The target is a bacterial toxin of the RelE/ParE family, part of a type II toxin-antitoxin system. The site is a largely helical surface, bordered by loops and a strand, and the binder is an antibody Fv.

Target sequence: MAWRVEFSTPASEELFSLDVAVQRRIAKYLRDRISTEKDPRRFGKPLLGDKKGLWCYRVGDYRLISLIKESVKIVTIFRVGHRRNIYD

Starting design: VH: QVQLQQSGAELVKPGASVKLSCKASGYTFTSYIMYWVKQRPGQGLEWIGEINFGNGNRNFNEKFKSKATLTVDKSSSTAYMQLSSLTSEDSAVYYCTRLRRIQYWGQGTLVTVSA VL: DIQMTQSPASLSVSVGETVTITCRASENVIIFLAWYQQKQGKSPQLLVYAANKLADGVPSRFSGSGSGTQYSLKINSLQSEDFGSYYCQHGSDVVITFGGGTKLEIK

Predicted starting complex, target first:
Amino acid sequence: MAWRVEFSTPASEELFSLDVAVQRRIAKYLRDRISTEKDPRRFGKPLLGDKKGLWCYRVGDYRLISLIKESVKIVTIFRVGHRRNIYD
Amino acid sequence: QVQLQQSGAELVKPGASVKLSCKASGYTFTSYIMYWVKQRPGQGLEWIGEINFGNGNRNFNEKFKSKATLTVDKSSSTAYMQLSSLTSEDSAVYYCTRLRRIQYWGQGTLVTVSA
Amino acid sequence: DIQMTQSPASLSVSVGETVTITCRASENVIIFLAWYQQKQGKSPQLLVYAANKLADGVPSRFSGSGSGTQYSLKINSLQSEDFGSYYCQHGSDVVITFGGGTKLEIK
Repeated sequence: MAWRVEFSTPASEELFSLDVAVQRRIAKYLRDRISTEKDPRRFGKPLLGDKKGLWCYRVGDYRLISLIKESVKIVTIFRVGHRRNIYD
Repeated sequence: QVQLQQSGAELVKPGASVKLSCKASGYTFTSYIMYWVKQRPGQGLEWIGEINFGNGNRNFNEKFKSKATLTVDKSSSTAYMQLSSLTSEDSAVYYCTRLRRIQYWGQGTLVTVSA
Repeated sequence: DIQMTQSPASLSVSVGETVTITCRASENVIIFLAWYQQKQGKSPQLLVYAANKLADGVPSRFSGSGSGTQYSLKINSLQSEDFGSYYCQHGSDVVITFGGGTKLEIK
């Protein structure tokens, strides 16, 4: 079964506030690399410290903060933002 | 309130051209994409293409690439679509729209191609 | 181009019934899937974006679901103002495609 990608409501709002070209780049990244049969952790990096247990994907200058739910094979995106703004 | 005001209905002859307009008002955008959509009577929606107000970049549905010409006038916040070499297949309502999270649709312009 | 296959093409139902409309994409569209309502003689209006998020002002009886290539719009407890046409649309690529539409008629 291929992994599925979901967005939290705040992450959806962040995504759809972005320029359309950036939205298209993020869609392609998720389709080609994450929402596949393969382990989604072969891309991105784990977060550390107070964000332990979360995973970060990089798409150009943008970051996707996610939780990988192995038991149901779902990657849930909680934040979408420019690398300068994602830290808060 | 943001509005997309489209030009009035057109009755035109086969072989002619028509230029439709879509004026944005109520909100000034520094850069955005205007989309154009076709709907024949009793039928579904077809995407024609898009134009970026900021840089003039265009993308088209291949079906409409030789039919439609998209332009913008930034100073008047108006997008234009010219349809050339009209046939009865071009009789439809044409919408302009902005397809972001908050969407705005023009009221549509009816084009009737009749001999 | 990503093809969108929408079903059923038309549906005749009574007020109070629950309706499900489906949309199949030829390729994975992730969450870049929207649903529109169009009442006769009016412009389309956004109902659902990101596959399952309601647009502002849309009644909670509408809901979207799905992932990958299979998506659904559900209308619980249909109201008389819900008749019209419904379209799915993907925006996950440069080319945008609408589904063929579903005409919802009230008995």

Binder residues are labelled HC (heavy chain) or LC (light chain), and unlabelled residues belong to the target. Numbering is sequential along each chain and follows no antibody scheme. All structures and changes in binding are computational predictions, not laboratory measurements.

## Mutant 1

HC R101K + LC I31L alters an arginine that lies against E13 and F16 and an isoleucine that rests on F7. The modelled interface deteriorates, and the starting design remains the running best. The lysine gains a salt bridge to E13 and a backbone hydrogen bond to F16, but the leucine only grazes V5, F7 and F16, and LC K53 loses T9. These losses may outweigh the new polar contacts.

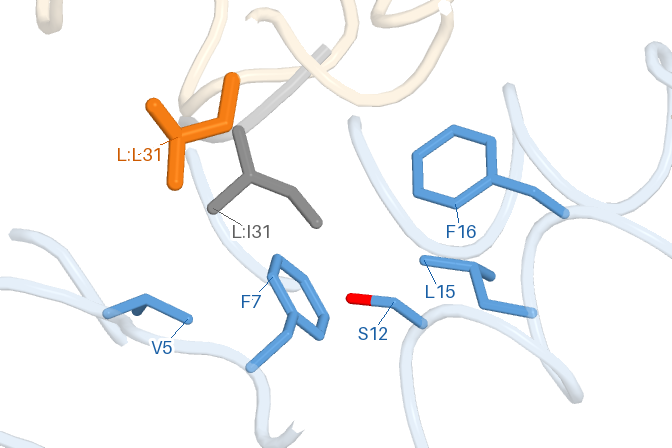
LC I31L near V5, F7 and F16, with the old side chain gray, the new one orange and target residues blue. The close-ups each come from a single predicted structure, whose polar contacts are dashed; the discussion ignores those that don't recur across predictions.

## Mutant 2

LC Y49F removes the hydroxyl from a framework tyrosine touching F16. The mutation is predicted to be neutral and is not kept. The phenylalanine has no consistent target contact, suggesting that the original one contributes little.

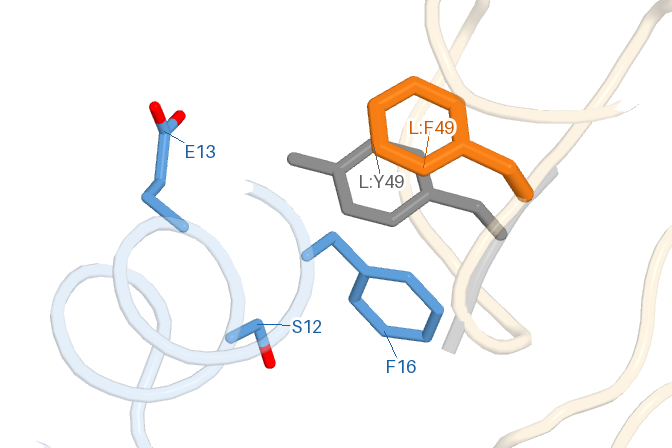
LC Y49F beside S12, E13 and F16.

## Mutant 3

LC Y49H + LC S92F + LC D93K changes the same tyrosine and two CDR-L3 residues: the serine skims A27 and R31, the aspartate R24. A large predicted loss follows. The complex cannot be modelled reliably, so no contacts are available to explain it.

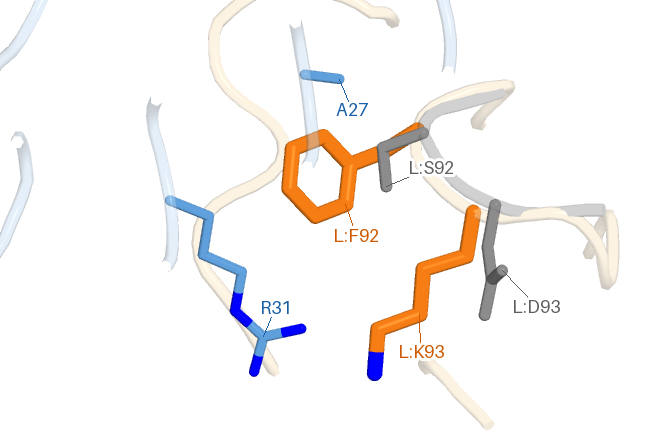
LC S92F + LC D93K near A27 and R31.

## Mutant 4

In LC N28P + LC Y49N + LC S92T, the tyrosine and serine change together with an asparagine that touches R31 and hydrogen-bonds to S35. The combination is predicted to be harmless but is not retained. The proline loses the hydrogen bond and LC N49 leaves F16, while the threonine settles against A27 and LC I31 reaches S12 and L15. Gains and losses plausibly cancel.

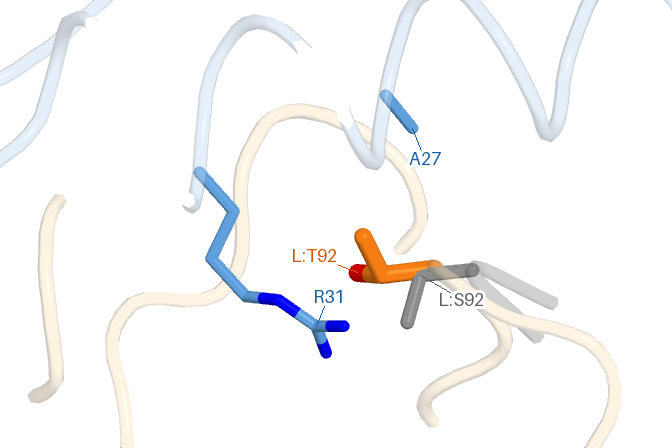
LC S92T beside A27 and R31.

## Mutant 5

LC K53L replaces a CDR-L2 lysine that lies against T9 and hydrogen-bonds to both T9 and the F7 backbone. The modelled interface improves greatly, making this the running best. Leucine keeps the T9 packing and forms neither bond. Exposed hydrogen bonds compete with water, so a nonpolar side chain may be cheaper to bury here than a charged one.

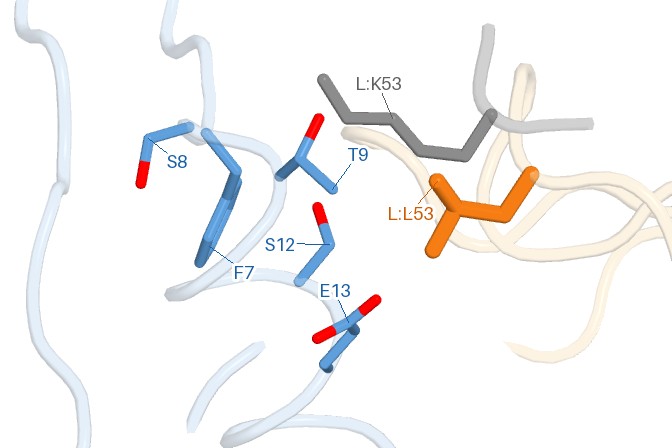
LC K53L with F7, T9, S12 and E13.

## Mutant 6

LC F32L + LC S92D + LC I96Y replaces a ring nestled among L15, F16, Q23 and A27, a serine now hydrogen-bonded to R31, and an isoleucine grazing R24. The result is a much poorer predicted binder. Leucine gains R24 but loses L15, aspartate scarcely reaches R24 or R31, and tyrosine meets V20. Losing the central ring and the serine's bond are plausible causes, though neither is isolated.

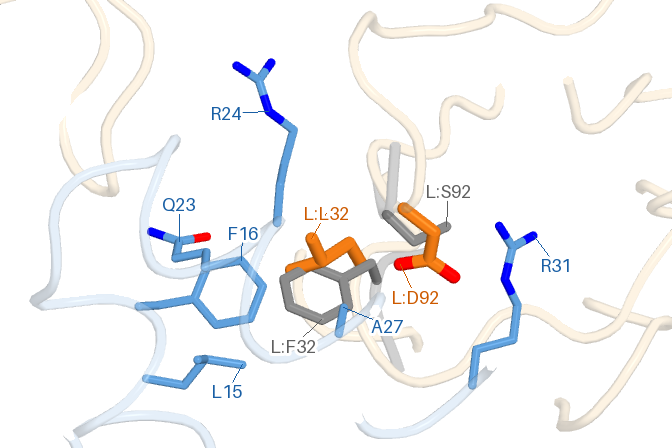
LC F32L + LC S92D among L15, F16, Q23, R24, A27 and R31.

## Mutant 7

LC L53R + LC S92F + LC D93S exchanges the leucine on T9, the serine bonded to R31 and the aspartate near R24. The set is predicted to be strongly deleterious. No dependable binding geometry emerges, although restoring a positive charge at LC 53 may undo the benefit of leucine.

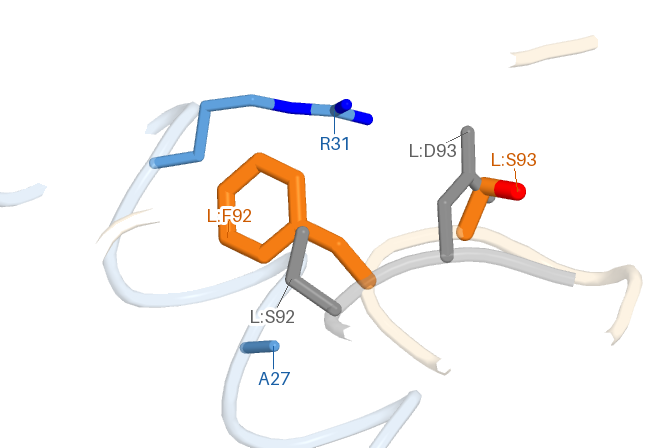
LC S92F + LC D93S near A27 and R31.

## Mutant 8

LC G91T + LC S92F changes a glycine without stable target contact and the serine bonded to R31. The pair is predicted to be beneficial and joins the running best. Phenylalanine covers A27 and R31, LC E27 gains a salt bridge to R31, and LC V94 meets R24. The ring probably suits the small alanine and the arginine's aliphatic stem, while the threonine, still off the target, may shape the loop. Mutants 3 and 7 also contain LC S92F, so the accompanying mutations evidently matter.

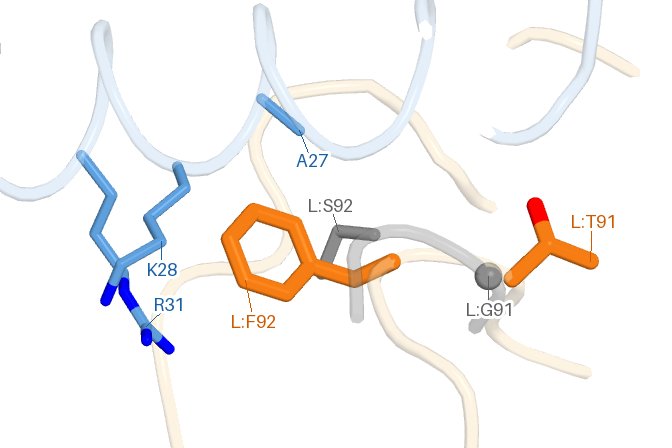
LC G91T + LC S92F with A27, K28 and R31.

## Mutant 9

HC R100K substitutes a CDR-H3 arginine that hydrogen-bonds to the L18 backbone. Predicted binding is essentially unchanged, and arginine stays. Lysine merely brushes S17 and L18, so the bond appears dispensable.

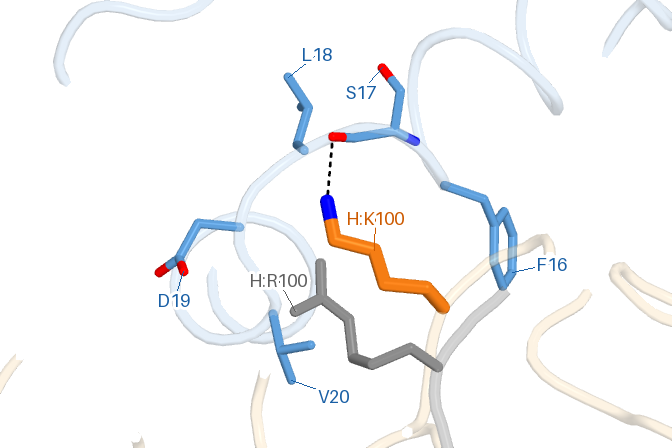
HC R100K beside S17, L18 and D19.

## Mutant 10

LC I31Y + LC Y49L replaces the isoleucine now spanning F7 and F16 and the tyrosine on F16. The modelled interface deteriorates sharply. LC L49 still touches F16, but LC Y31 lies against E6 and F7, having left F16. Because other substitutions at LC 49 are tolerated, a poor fit at LC 31 is the likelier cause.

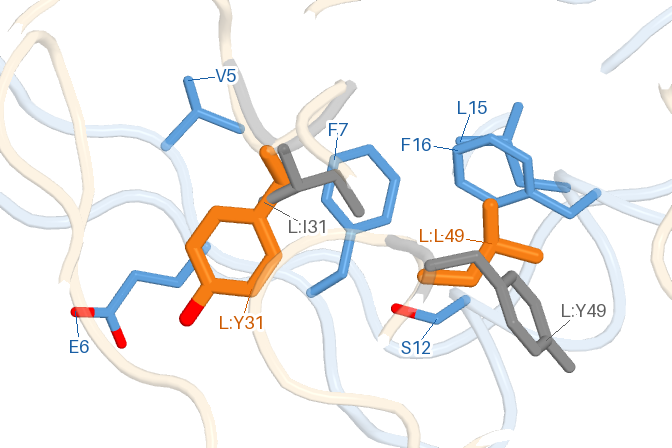
LC I31Y + LC Y49L with E6, F7 and F16.

## Mutant 11

HC R100I + LC E27Y changes the arginine bonded to the L18 backbone and the glutamate paired with R31. This is a poorer predicted binder. Isoleucine hardly reaches V20, and tyrosine rests on R31 without balancing its charge. Given mutant 9, the missing salt bridge is the more probable explanation.

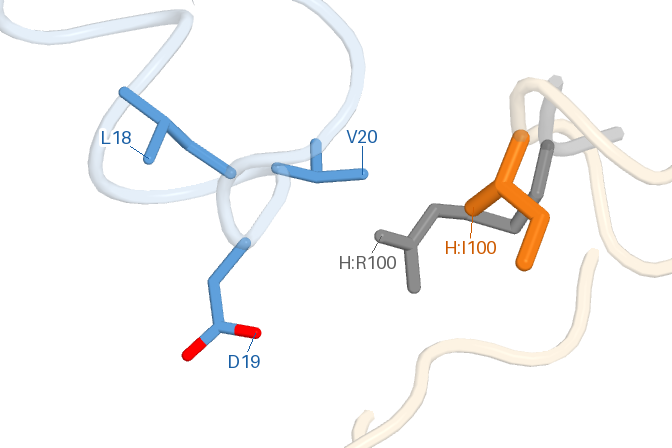
HC R100I near L18, D19 and V20.

## Mutant 12

HC Q103I + LC D93S + LC V94P alters a glutamine with no lasting target contact, an aspartate grazing R24 and a valine packed against R24. The outcome is a predicted gain, and all three enter the running best. Contacts at these positions are much as before, but HC L99 now meets V20. Proline may stiffen CDR-L3, although no single mutation can be credited.

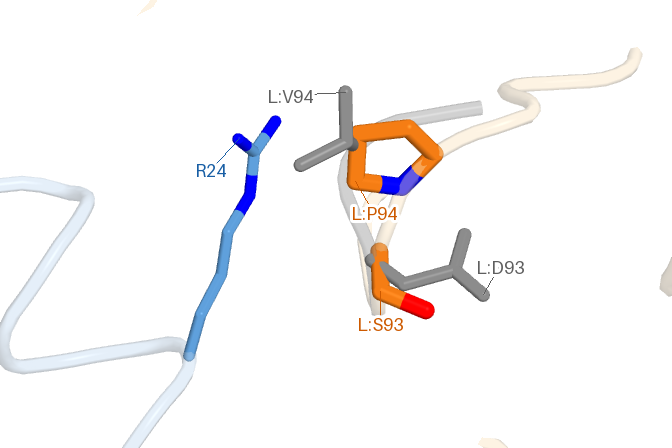
LC D93S + LC V94P beside R24.

## Mutant 13

HC R101L + LC I31R + LC S93T replaces the arginine now on F16 and S17, the isoleucine on F7 and F16, and the serine near R24. Together they are predicted to be very harmful. Leucine keeps F16 and threonine engages R24, but LC R31 only skims V5, E6 and F7. LC F32 also loses Q23, and LC L53 loses a contact with E13. A long, charged side chain probably fits badly between the target's phenylalanines.

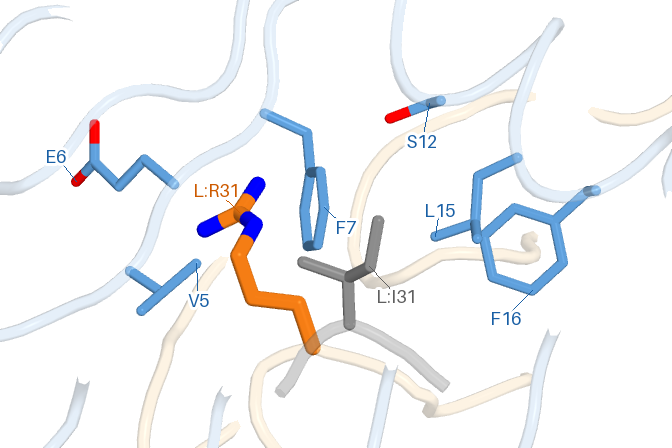
LC I31R with V5, E6, F7 and F16.

## Mutant 14

LC Y49V + LC A50Y + LC F92E changes two residues touching F16 and the ring over A27 and R31. The predicted loss is large. Valine retains F16, glutamate forms a salt bridge with R31, and the new tyrosine contacts S12, L15 and F16, hydrogen-bonding to Q23 and the F16 backbone. However, HC L99 loses V20, HC R101 loses F16 and LC N28 loses its packing against R31. Bulk at LC 50 may displace other parts of the interface.

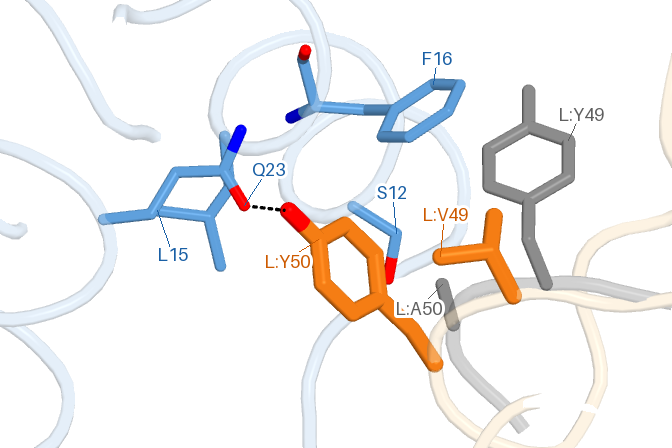
LC Y49V + LC A50Y among S12, L15, F16 and Q23.

## Mutant 15

LC I30H + LC I31D + LC L53F replaces three aliphatic residues, which respectively touch L30 and R31, F7 and F16, and S12 and E13. The mutant is a far poorer predicted binder. Its placement is too uncertain to interpret, but polar groups facing the hydrophobic patch would be expected to be costly.

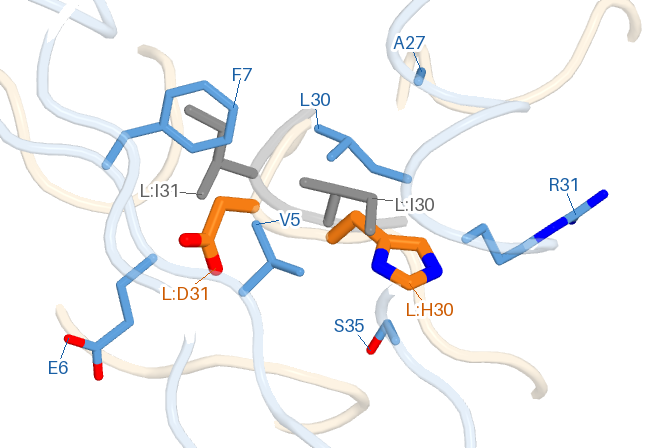
LC I30H + LC I31D, overlaid on the running best's pose, near V5, F7, L30 and R31.

## Mutant 16

HC R58K + HC L99Y alters an arginine lacking regular target contact and the leucine on V20. The pair is predicted to be neutral and is not adopted. Tyrosine also rests on V20, suggesting room for a larger side chain.

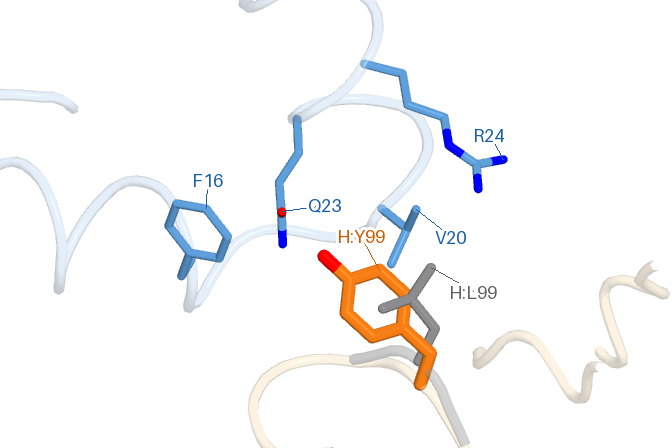
HC L99Y with F16, V20, Q23 and R24.

## Mutant 17

HC R101Y + LC S93K + LC P94T changes the arginine on F16 and S17, the serine near R24 and the proline against R24. The modelled interface deteriorates severely. Tyrosine keeps only S17, lysine lies against R31, and threonine makes little contact with R24. Charge repulsion from R31 and weaker packing could both contribute.

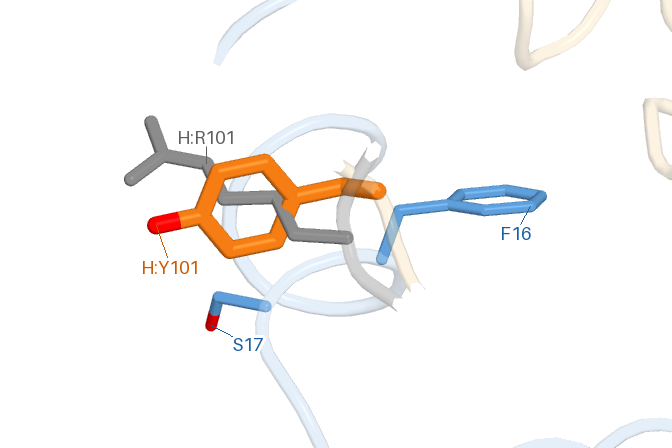
HC R101Y beside F16 and S17.

## Mutant 18

HC I33D + HC R100F + HC R101K replaces an isoleucine on V20, an arginine now bonded to the S17 backbone, and the arginine on F16 and S17. The set is predicted to be harmless, and the running best stands. Aspartate only grazes V20 and R24, phenylalanine meets D19, and lysine keeps S17. These HC contacts appear fairly permissive.

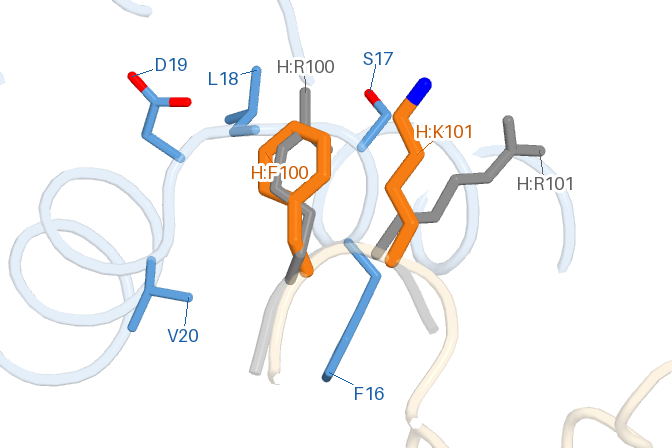
HC R100F + HC R101K near F16, S17, D19 and V20.

## The final design and the target's preferences

The best design overall is mutant 12, a far better predicted binder than the start, with a confidently modelled interface. It carries HC Q103I + LC K53L + LC G91T + LC S92F + LC D93S + LC V94P.

Final design: VH: QVQLQQSGAELVKPGASVKLSCKASGYTFTSYIMYWVKQRPGQGLEWIGEINFGNGNRNFNEKFKSKATLTVDKSSSTAYMQLSSLTSEDSAVYYCTRLRRIIYWGQGTLVTVSA VL: DIQMTQSPASLSVSVGETVTITCRASENVIIFLAWYQQKQGKSPQLLVYAANLLADGVPSRFSGSGSGTQYSLKINSLQSEDFGSYYCQHTFSPVITFGGGTKLEIK

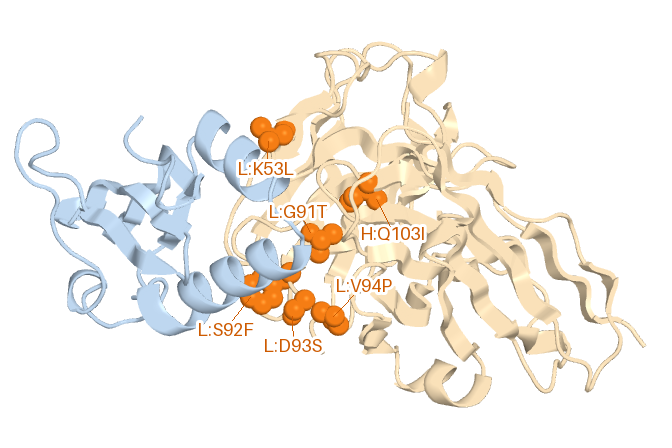
The final complex, with the target pale blue, the binder pale orange and mutated side chains as orange spheres.

The predictions favor an interface carried mainly by nonpolar LC side chains of the right size. Around F7, L15, F16 and L30, they favor isoleucines at LC 30 and LC 31, phenylalanine at LC 32 and a small residue at LC 50. Leucine at LC 53 is the only gain isolated by a single mutation, and the other preferences are inferred from combinations and contacts.

Along the helix bearing R24 and R31, the favored arrangement combines packing from LC F92 and LC P94 with salt bridges from HC E50, which is never varied, and LC E27. There appears to be more latitude at LC 49, HC 33, HC 99 and HC 100.

The predictions argue against charge or aromatic bulk at LC 31, a large residue at LC 50, and positive charge at LC 53 or LC 93. They also caution against adding hydrogen bonds or salt bridges at the expense of existing packing.